Designing a minibinder for a YlbF family regulator

The target is a YlbF family regulator from a Bacillota bacterium.

Target sequence: MRVYEKARELVEALKQEEIYSEFVKWQGQVFAAPRLKGMLLELRRHEFELHRQQLKGKEVCEEEKDNLRRLYETARQDDVINRYLDAEYRFSRMMLDIQKIINDAVPVKRPKN

Starting binder: QSNFSDEEIDRIIDKLLKIFEKNPEAEQEIFLAALFVSPSSDSDSEESPILKIFKLFMKSRLRFQEKYFYQ

Computed backbone of the complex, before any changes:
Amino acid sequence: MRVYEKARELVEALKQEEIYSEFVKWQGQVFAAPRLKGMLLELRRHEFELHRQQLKGKEVCEEEKDNLRRLYETARQDDVINRYLDAEYRFSRMMLDIQKIINDAVPVKRPKN
Amino acid sequence: QSNFSDEEIDRIIDKLLKIFEKNPEAEQEIFLAALFVSPSSDSDSEESPILKIFKLFMKSRLRFQEKYFYQ
Repeated sequence: MRVYEKARELVEALKQEEIYSEFVKWQGQVFAAPRLKGMLLELRRHEFELHRQQLKGKEVCEEEKDNLRRLYETARQDDVINRYLDAEYRFSRMMLDIQKIINDAVPVKRPKN
Repeated sequence: QSNFSDEEIDRIIDKLLKIFEKNPEAEQEIFLAALFVSPSSDSDSEESPILKIFKLFMKSRLRFQEKYFYQ
């Protein structure tokens, strides 16, 4: 179908973006360094625990949010981690923006039930 | 806010943590799959609840970072 061909062309264009190549570059540098990979994993553990509480509908207190913010600030003092987290943010945002473009261009409302 | 029970949430979060501890690169693969996963027509698949929860997690991560680092 032609729609799948256009989706493949979108993916090819996305892979040519500097946002994508920067993400691959910095991810590779973090994962090649065991210390940096460990710092990222610790950050992810704290993120997952906070998200677990939010998914359960529990109120996450400001102290828990401040603790995660401080962990991010500490991790970002490392130049490679900071560049990786920036690249990850921009890549994730680009991907969600693409999803929004699709949703906005094909306004199909779901049934109310 | 989710349609999942506390027990399902715990199981899925624990599984995601185990995957990322073994292979942090899997996070990107799971994120990309979560963006393009089919709607509820795949309700028999264990993968669909995991992808739905991970997509919510990624959106939460973005909101958190925007609030504190990218105002």

All structures and outcomes here are computed predictions, untested by experiment.

Does replacing the binder's Asp42 to Glu, Phe54 to Leu and Ser60 to Lys improve predicted binding? Yes. In the third helix, Lys60 keeps serine's hydrogen bond to target Gln54, and its longer chain also lies against target His51. Neither Glu42 nor Leu54 makes steady contact. The added packing may explain the gain, though this step cannot separate the replacements. All three carry forward into the parent, the best design so far.

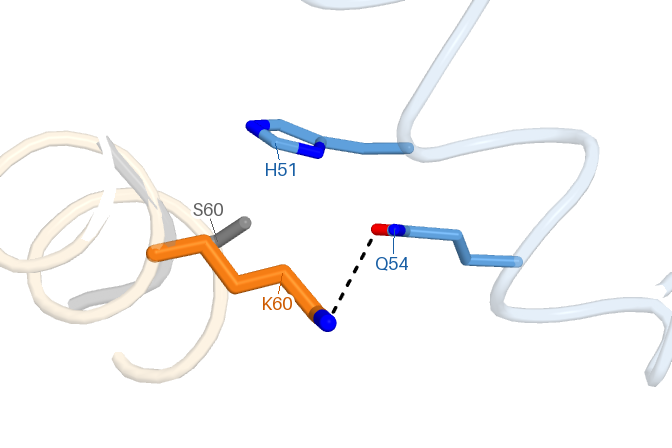
Ser60 to Lys near target His51 and Gln54, with the old side chain gray, the new one orange and target residues blue. Each close-up shows one of several predicted models, with close polar atoms joined by dashes; the text follows the consensus of the predictions, so the two can differ.

Do Gln28 to Met, Phe57 to Leu and Leu62 to Ile compromise predicted binding relative to the parent? No, they improve it. In the second helix, Met28 gives up glutamine's hydrogen bonds to target Glu88 and Ser92 but still rests against both and target Phe23, and newly reaches target Phe91. A flexible nonpolar chain plausibly suits these aromatic neighbors. Leu57 keeps target Phe48 and His51 while losing Leu55, and Ile62 retains leucine's partners. Credit is shared, and this design becomes the parent.

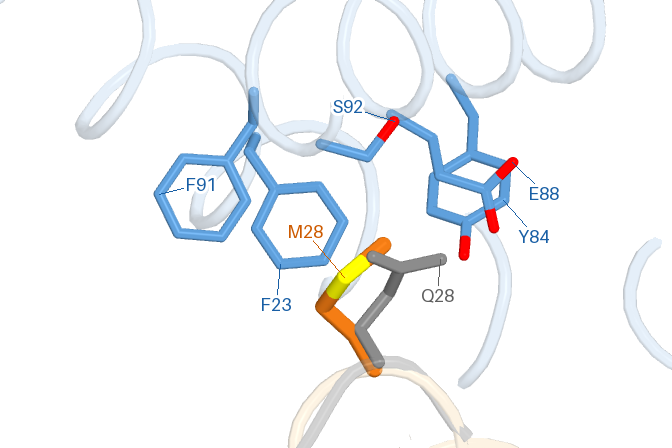
Gln28 to Met among target Phe23, Tyr84, Glu88, Phe91 and Ser92.

Could Leu32 to Ile, Pro39 to Leu and Gln65 to Leu weaken the interaction? Unlikely; it is predicted to stay similar. Ile32 still meets target Phe91 and Met95, and loop position 39 remains peripheral. Leu65 loses a hydrogen bond to target Arg76 but stays against target Tyr72 and Tyr89, suggesting that this bond is dispensable. The parent is kept.

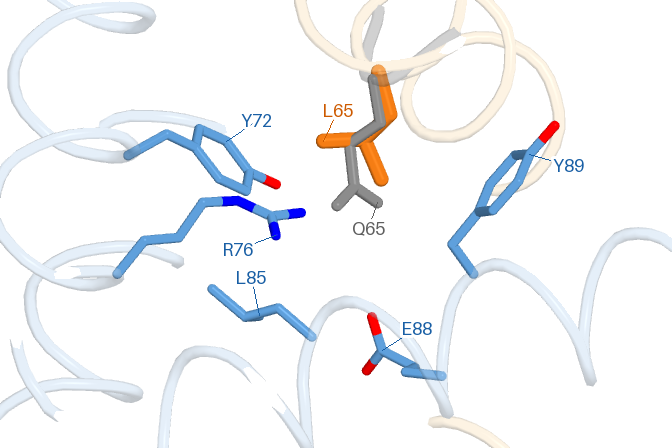
Gln65 to Leu near target Tyr72, Arg76 and Tyr89.

Do Phe20 to Leu, Lys59 to Ile and Gln65 to Leu improve predicted binding? No, they are roughly neutral. In the first helix, Leu20 preserves the nonpolar contact with target Phe48, while Ile59 only grazes target Leu96, which lysine lay against. Leu65 again keeps the target tyrosines without the hydrogen bond. Nothing carries forward.

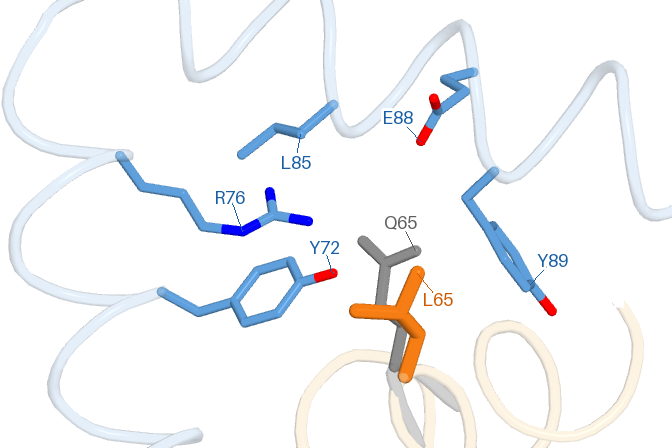
Gln65 to Leu with target Tyr72, Arg76, Leu85, Glu88 and Tyr89.

Do Pro24 to Glu, Glu27 to Asn and Phe69 to Ala compromise predicted binding? Yes, severely. Glu24 keeps target Phe31 but trades Lys37 and Leu41 for Leu40. Ala69 is too short to replace a ring that covered target Tyr72, Glu73 and Arg76, and binder Tyr70 loses its hydrogen bond to that arginine. Asn27 removes a repulsion with target Glu88, but the lost packing seems to outweigh it.

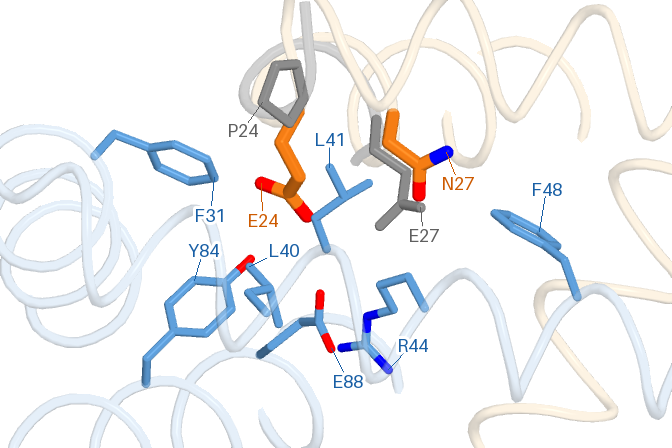
Pro24 to Glu and Glu27 to Asn near target Phe31, Leu40, Leu41 and Glu88.

Could Leu35 to Glu, Arg61 to Leu and Gln65 to Arg weaken the interaction? Yes, a large loss is predicted. Leu61 cannot form arginine's salt bridges to target Glu47 and Glu88. Arg65 takes them over, yet the design still suffers. Perhaps the charge is better supplied from position 61, or perhaps the cost lies with Glu35, which puts a charge beside target Leu96 and loses target Gln99.

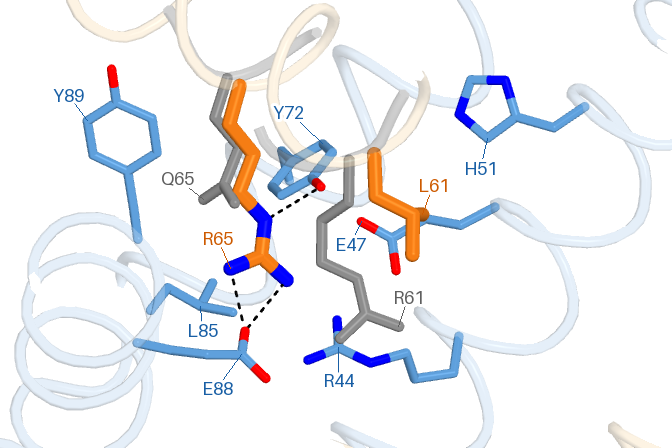
Gln65 to Arg and Arg61 to Leu near target Arg44, Glu47, Tyr72 and Glu88.

Do Phe36 to Leu, Met58 to Phe and Glu66 to Lys improve predicted binding? No, it stays about level. Leu36 withdraws from target Met95, and Phe58 sits against target Ser92 as methionine did. Lys66 loses a hydrogen bond to target Tyr89 and turns a salt bridge with target Arg93 into a like-charge pairing. The contacts do not explain why this costs so little, and the parent stays.

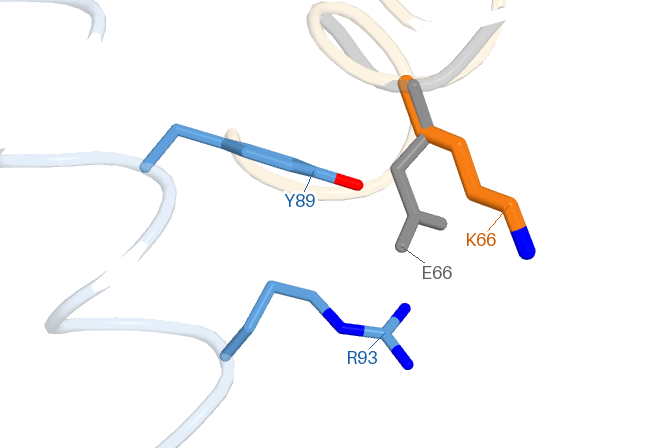
Glu66 to Lys beside target Tyr89 and Arg93.

Do Glu21 to His, Phe64 to His and Glu66 to Pro compromise predicted binding? Yes, they do. Position 21 only brushes target Leu41 either way. The smaller, more polar His64 leaves the surface that phenylalanine covered, formed by target Lys65, Leu68, Arg69 and Tyr72. Pro66 has no steady contact and may distort the third helix. Since lysine was tolerated there, lost packing or backbone strain seems a likelier cause than the missing salt bridge.

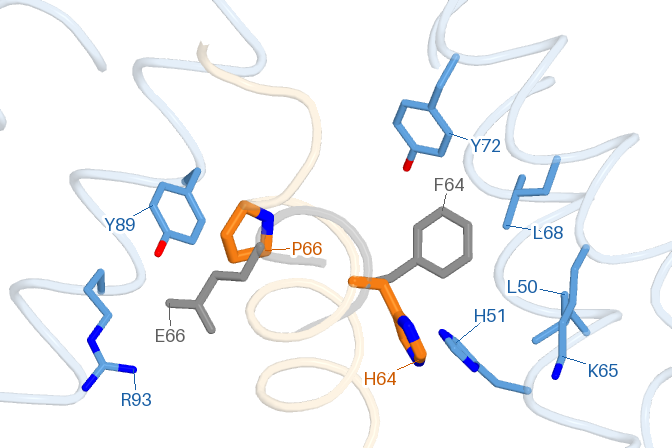
Phe64 to His and Glu66 to Pro near target Leu68, Tyr72, Tyr89 and Arg93.

Could Arg61 to Glu, Phe64 to Lys and Phe69 to Lys weaken the interaction? Yes, it is expected to be far weaker. Glu61 replaces attraction to target Glu47 with repulsion. Both lysines abandon the surface around target Tyr72 that the rings covered, and Lys69 ends up near the like charge of target Arg90. Any of these could contribute.

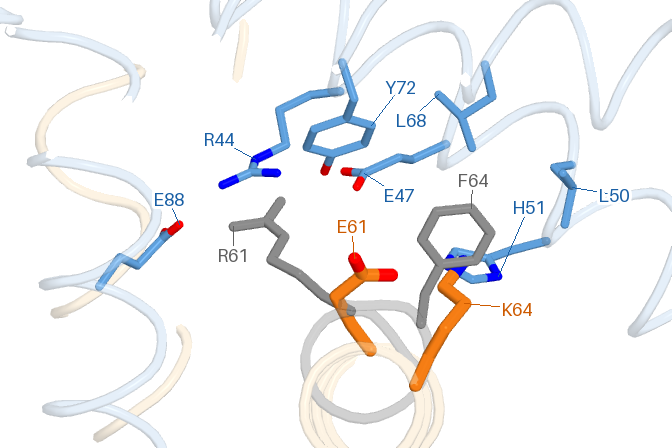
Arg61 to Glu and Phe64 to Lys near target Glu47, Leu68, Tyr72 and Glu88.

Do Leu35 to Asn, Gln65 to Asn and Tyr70 to Val improve predicted binding? No, they make it worse. Asn35 gains hydrogen bonding to target Gln99 but leaves target Leu96. Asn65 still bonds to target Arg76 but no longer rests on Tyr72. Near the binder's end, Val70 keeps target Tyr89 but lacks the hydroxyl to bond with target Arg76 and Asp86. Shorter reach may be the common problem.

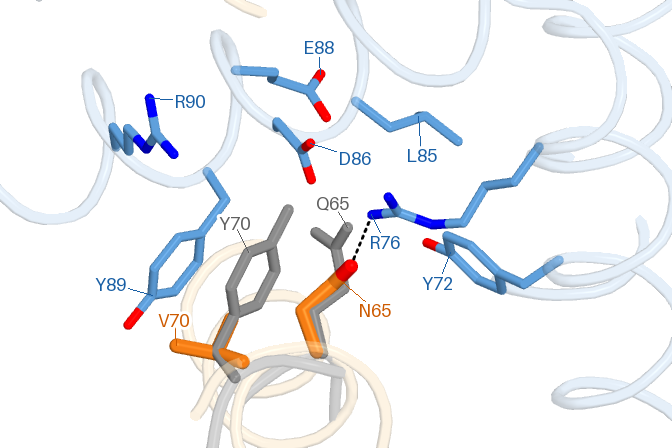
Gln65 to Asn and Tyr70 to Val near target Tyr72, Arg76, Asp86 and Tyr89.

Do Asp10 to Trp, Met28 to Asp and Arg61 to Leu compromise predicted binding? Yes, so heavily that the binder cannot be placed reliably, leaving the new contacts unknown. In the parent, Asp10 pairs with target Arg52 and Lys56, and Arg61 with target Glu47 and Glu88. Neither tryptophan nor leucine can form such salt bridges, and Asp28 would bring an acid toward target Glu88 and its aromatic neighbors.

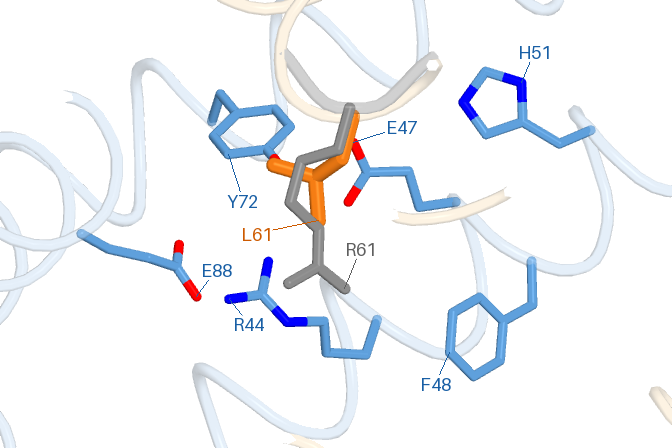
Arg61 to Leu with target Arg44, Glu47, Phe48 and Glu88.

Could Glu21 to Lys, Met58 to Phe and Tyr68 to Ile weaken the interaction? Unlikely; it should stay similar in the model. Lys21 remains at the margin by target Leu41, Phe58 again meets target Ser92, and Ile68 lies against target Arg69 as tyrosine did. These positions appear permissive, and the parent is unchanged.

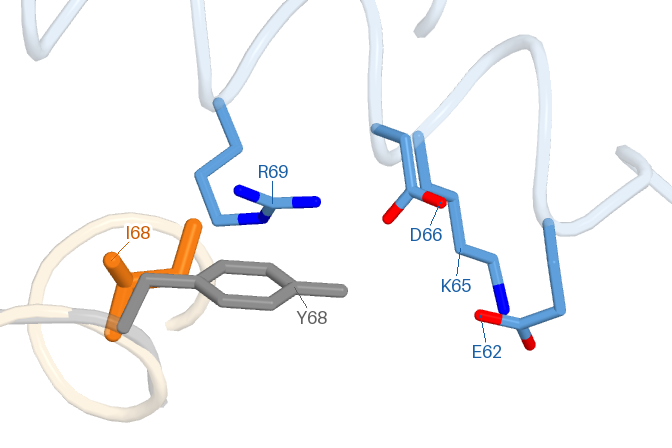
Tyr68 to Ile near target Glu62, Lys65, Asp66 and Arg69.

Do Asp10 to Glu, Leu32 to Tyr and Leu35 to Ala improve predicted binding? No, they make it much worse. Glu10 preserves the salt bridges to target Arg52 and Lys56, which points suspicion at the second helix. There, the bulkier Tyr32 loses target Phe91, and Ala35 gives up packing on target Leu96 and Gln99, making only a backbone hydrogen bond to the latter. Binder Met28 also slips off target Phe91 and Ser92.

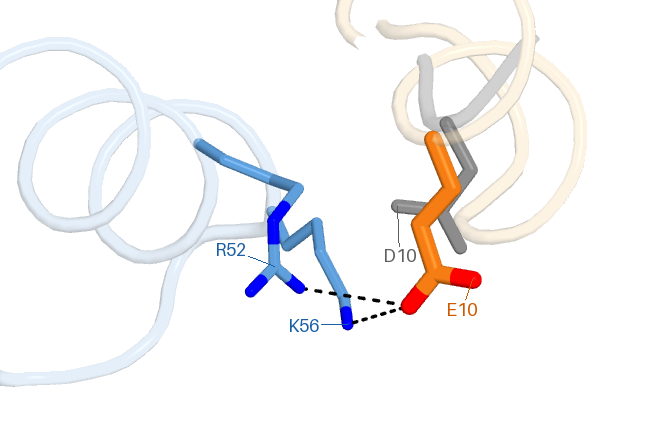
Asp10 to Glu beside target Arg52 and Lys56.

Do Ser2 to Glu, Phe36 to Met and Pro39 to Lys compromise predicted binding? No, they roughly match the parent, which is retained. Loop positions 2 and 39 go from faint contact to nothing steady. Met36 only skims target Met95 and Gln99, suggesting, as leucine did, that the ring there is not essential.

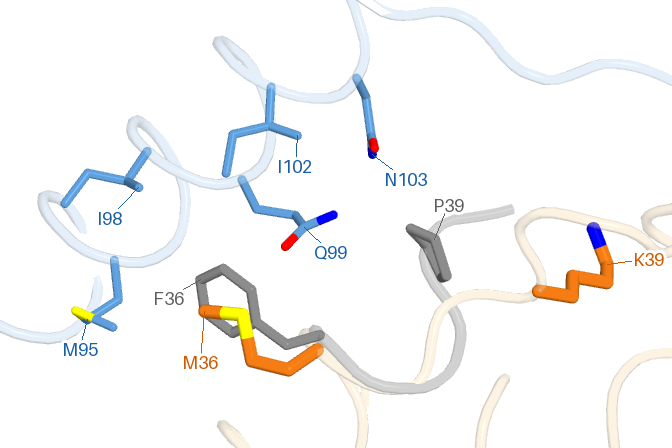
Phe36 to Met and Pro39 to Lys near target Met95, Gln99, Ile102 and Asn103.

Could Ile13 to Tyr, Lys60 to Ala and Tyr68 to Phe weaken the interaction? Yes, the prediction is that they do. Tyr13 keeps target Phe48 and Arg52 and adds a hydrogen bond to target His51, while Phe68 keeps target Arg69. Ala60, however, gives up lysine's packing on target His51 and Leu55. That loss, or the extra bulk at position 13, may be responsible.

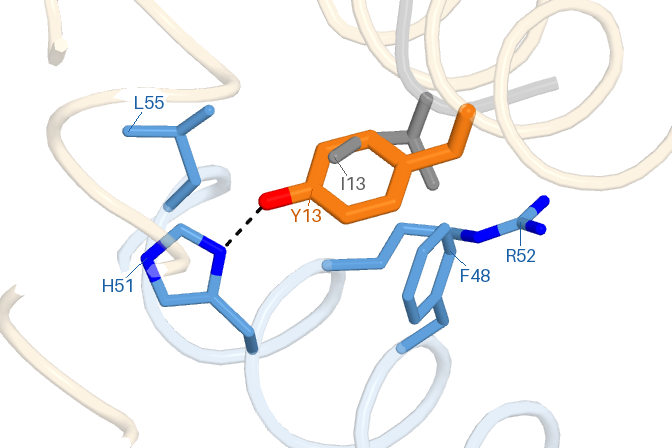
Ile13 to Tyr among target Phe48, His51, Arg52 and Leu55.

Do Phe20 to Val, Phe36 to Lys and Leu57 to Tyr improve predicted binding? No, they worsen it. Val20 still touches target Phe48, and Lys36 loses target Met95. Tyr57 keeps leucine's partners and adds a hydrogen bond to target Glu47, but binder Met28 loses target Glu88 and Ser92. The larger ring may shift the fit, though the cause is not isolated.

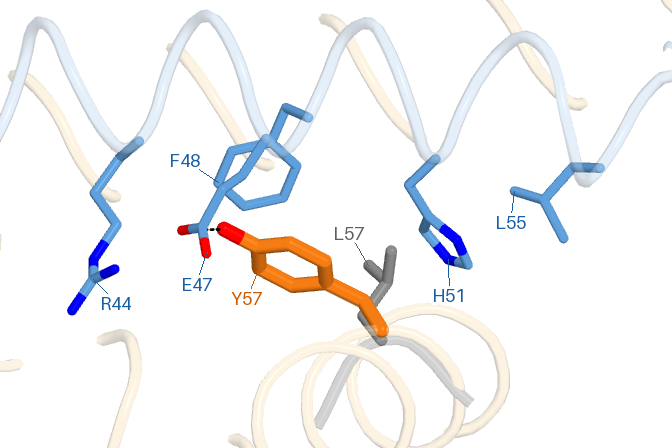
Leu57 to Tyr near target Glu47, Phe48 and His51.

The best design is the parent from the second step, carrying Met28, Glu42, Leu54, Leu57, Lys60 and Ile62. It has a confidently modelled interface and is predicted to bind far better than the start.

Final binder: QSNFSDEEIDRIIDKLLKIFEKNPEAEMEIFLAALFVSPSSESDSEESPILKILKLLMKKRIRFQEKYFYQ

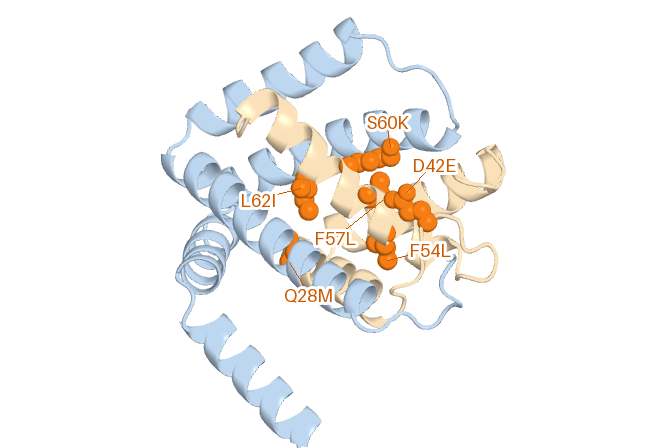
The final complex, with the target pale blue, the binder pale orange and side chains that differ from the start as orange spheres.

Although no replacement was tried alone, the predictions favor broad nonpolar packing with well-placed charges. In the binder's second helix, they favor Pro24 against target Phe31, and methionine at 28 with leucine-sized chains at 32 and 35 along target Phe91, Met95 and Leu96. Nonpolar chains at binder positions 13, 20 and 57 cover target Phe48, and an acid at 10 pairs with target Arg52 and Lys56.

In the third helix and tail, they favor a long chain at 60 against target His51, arginine at 61 for target Glu47 and Glu88, isoleucine at 62 against target Tyr89, phenylalanines at 64 and 69 around target Tyr72, and Tyr70 for target Arg76 and Asp86. Binder positions 2, 21, 39, 58 and 68 look more forgiving. The predictions argue against removing Arg61, shrinking or charging the main nonpolar contacts, putting proline at 66, or expecting an extra hydrogen bond to make up for lost packing.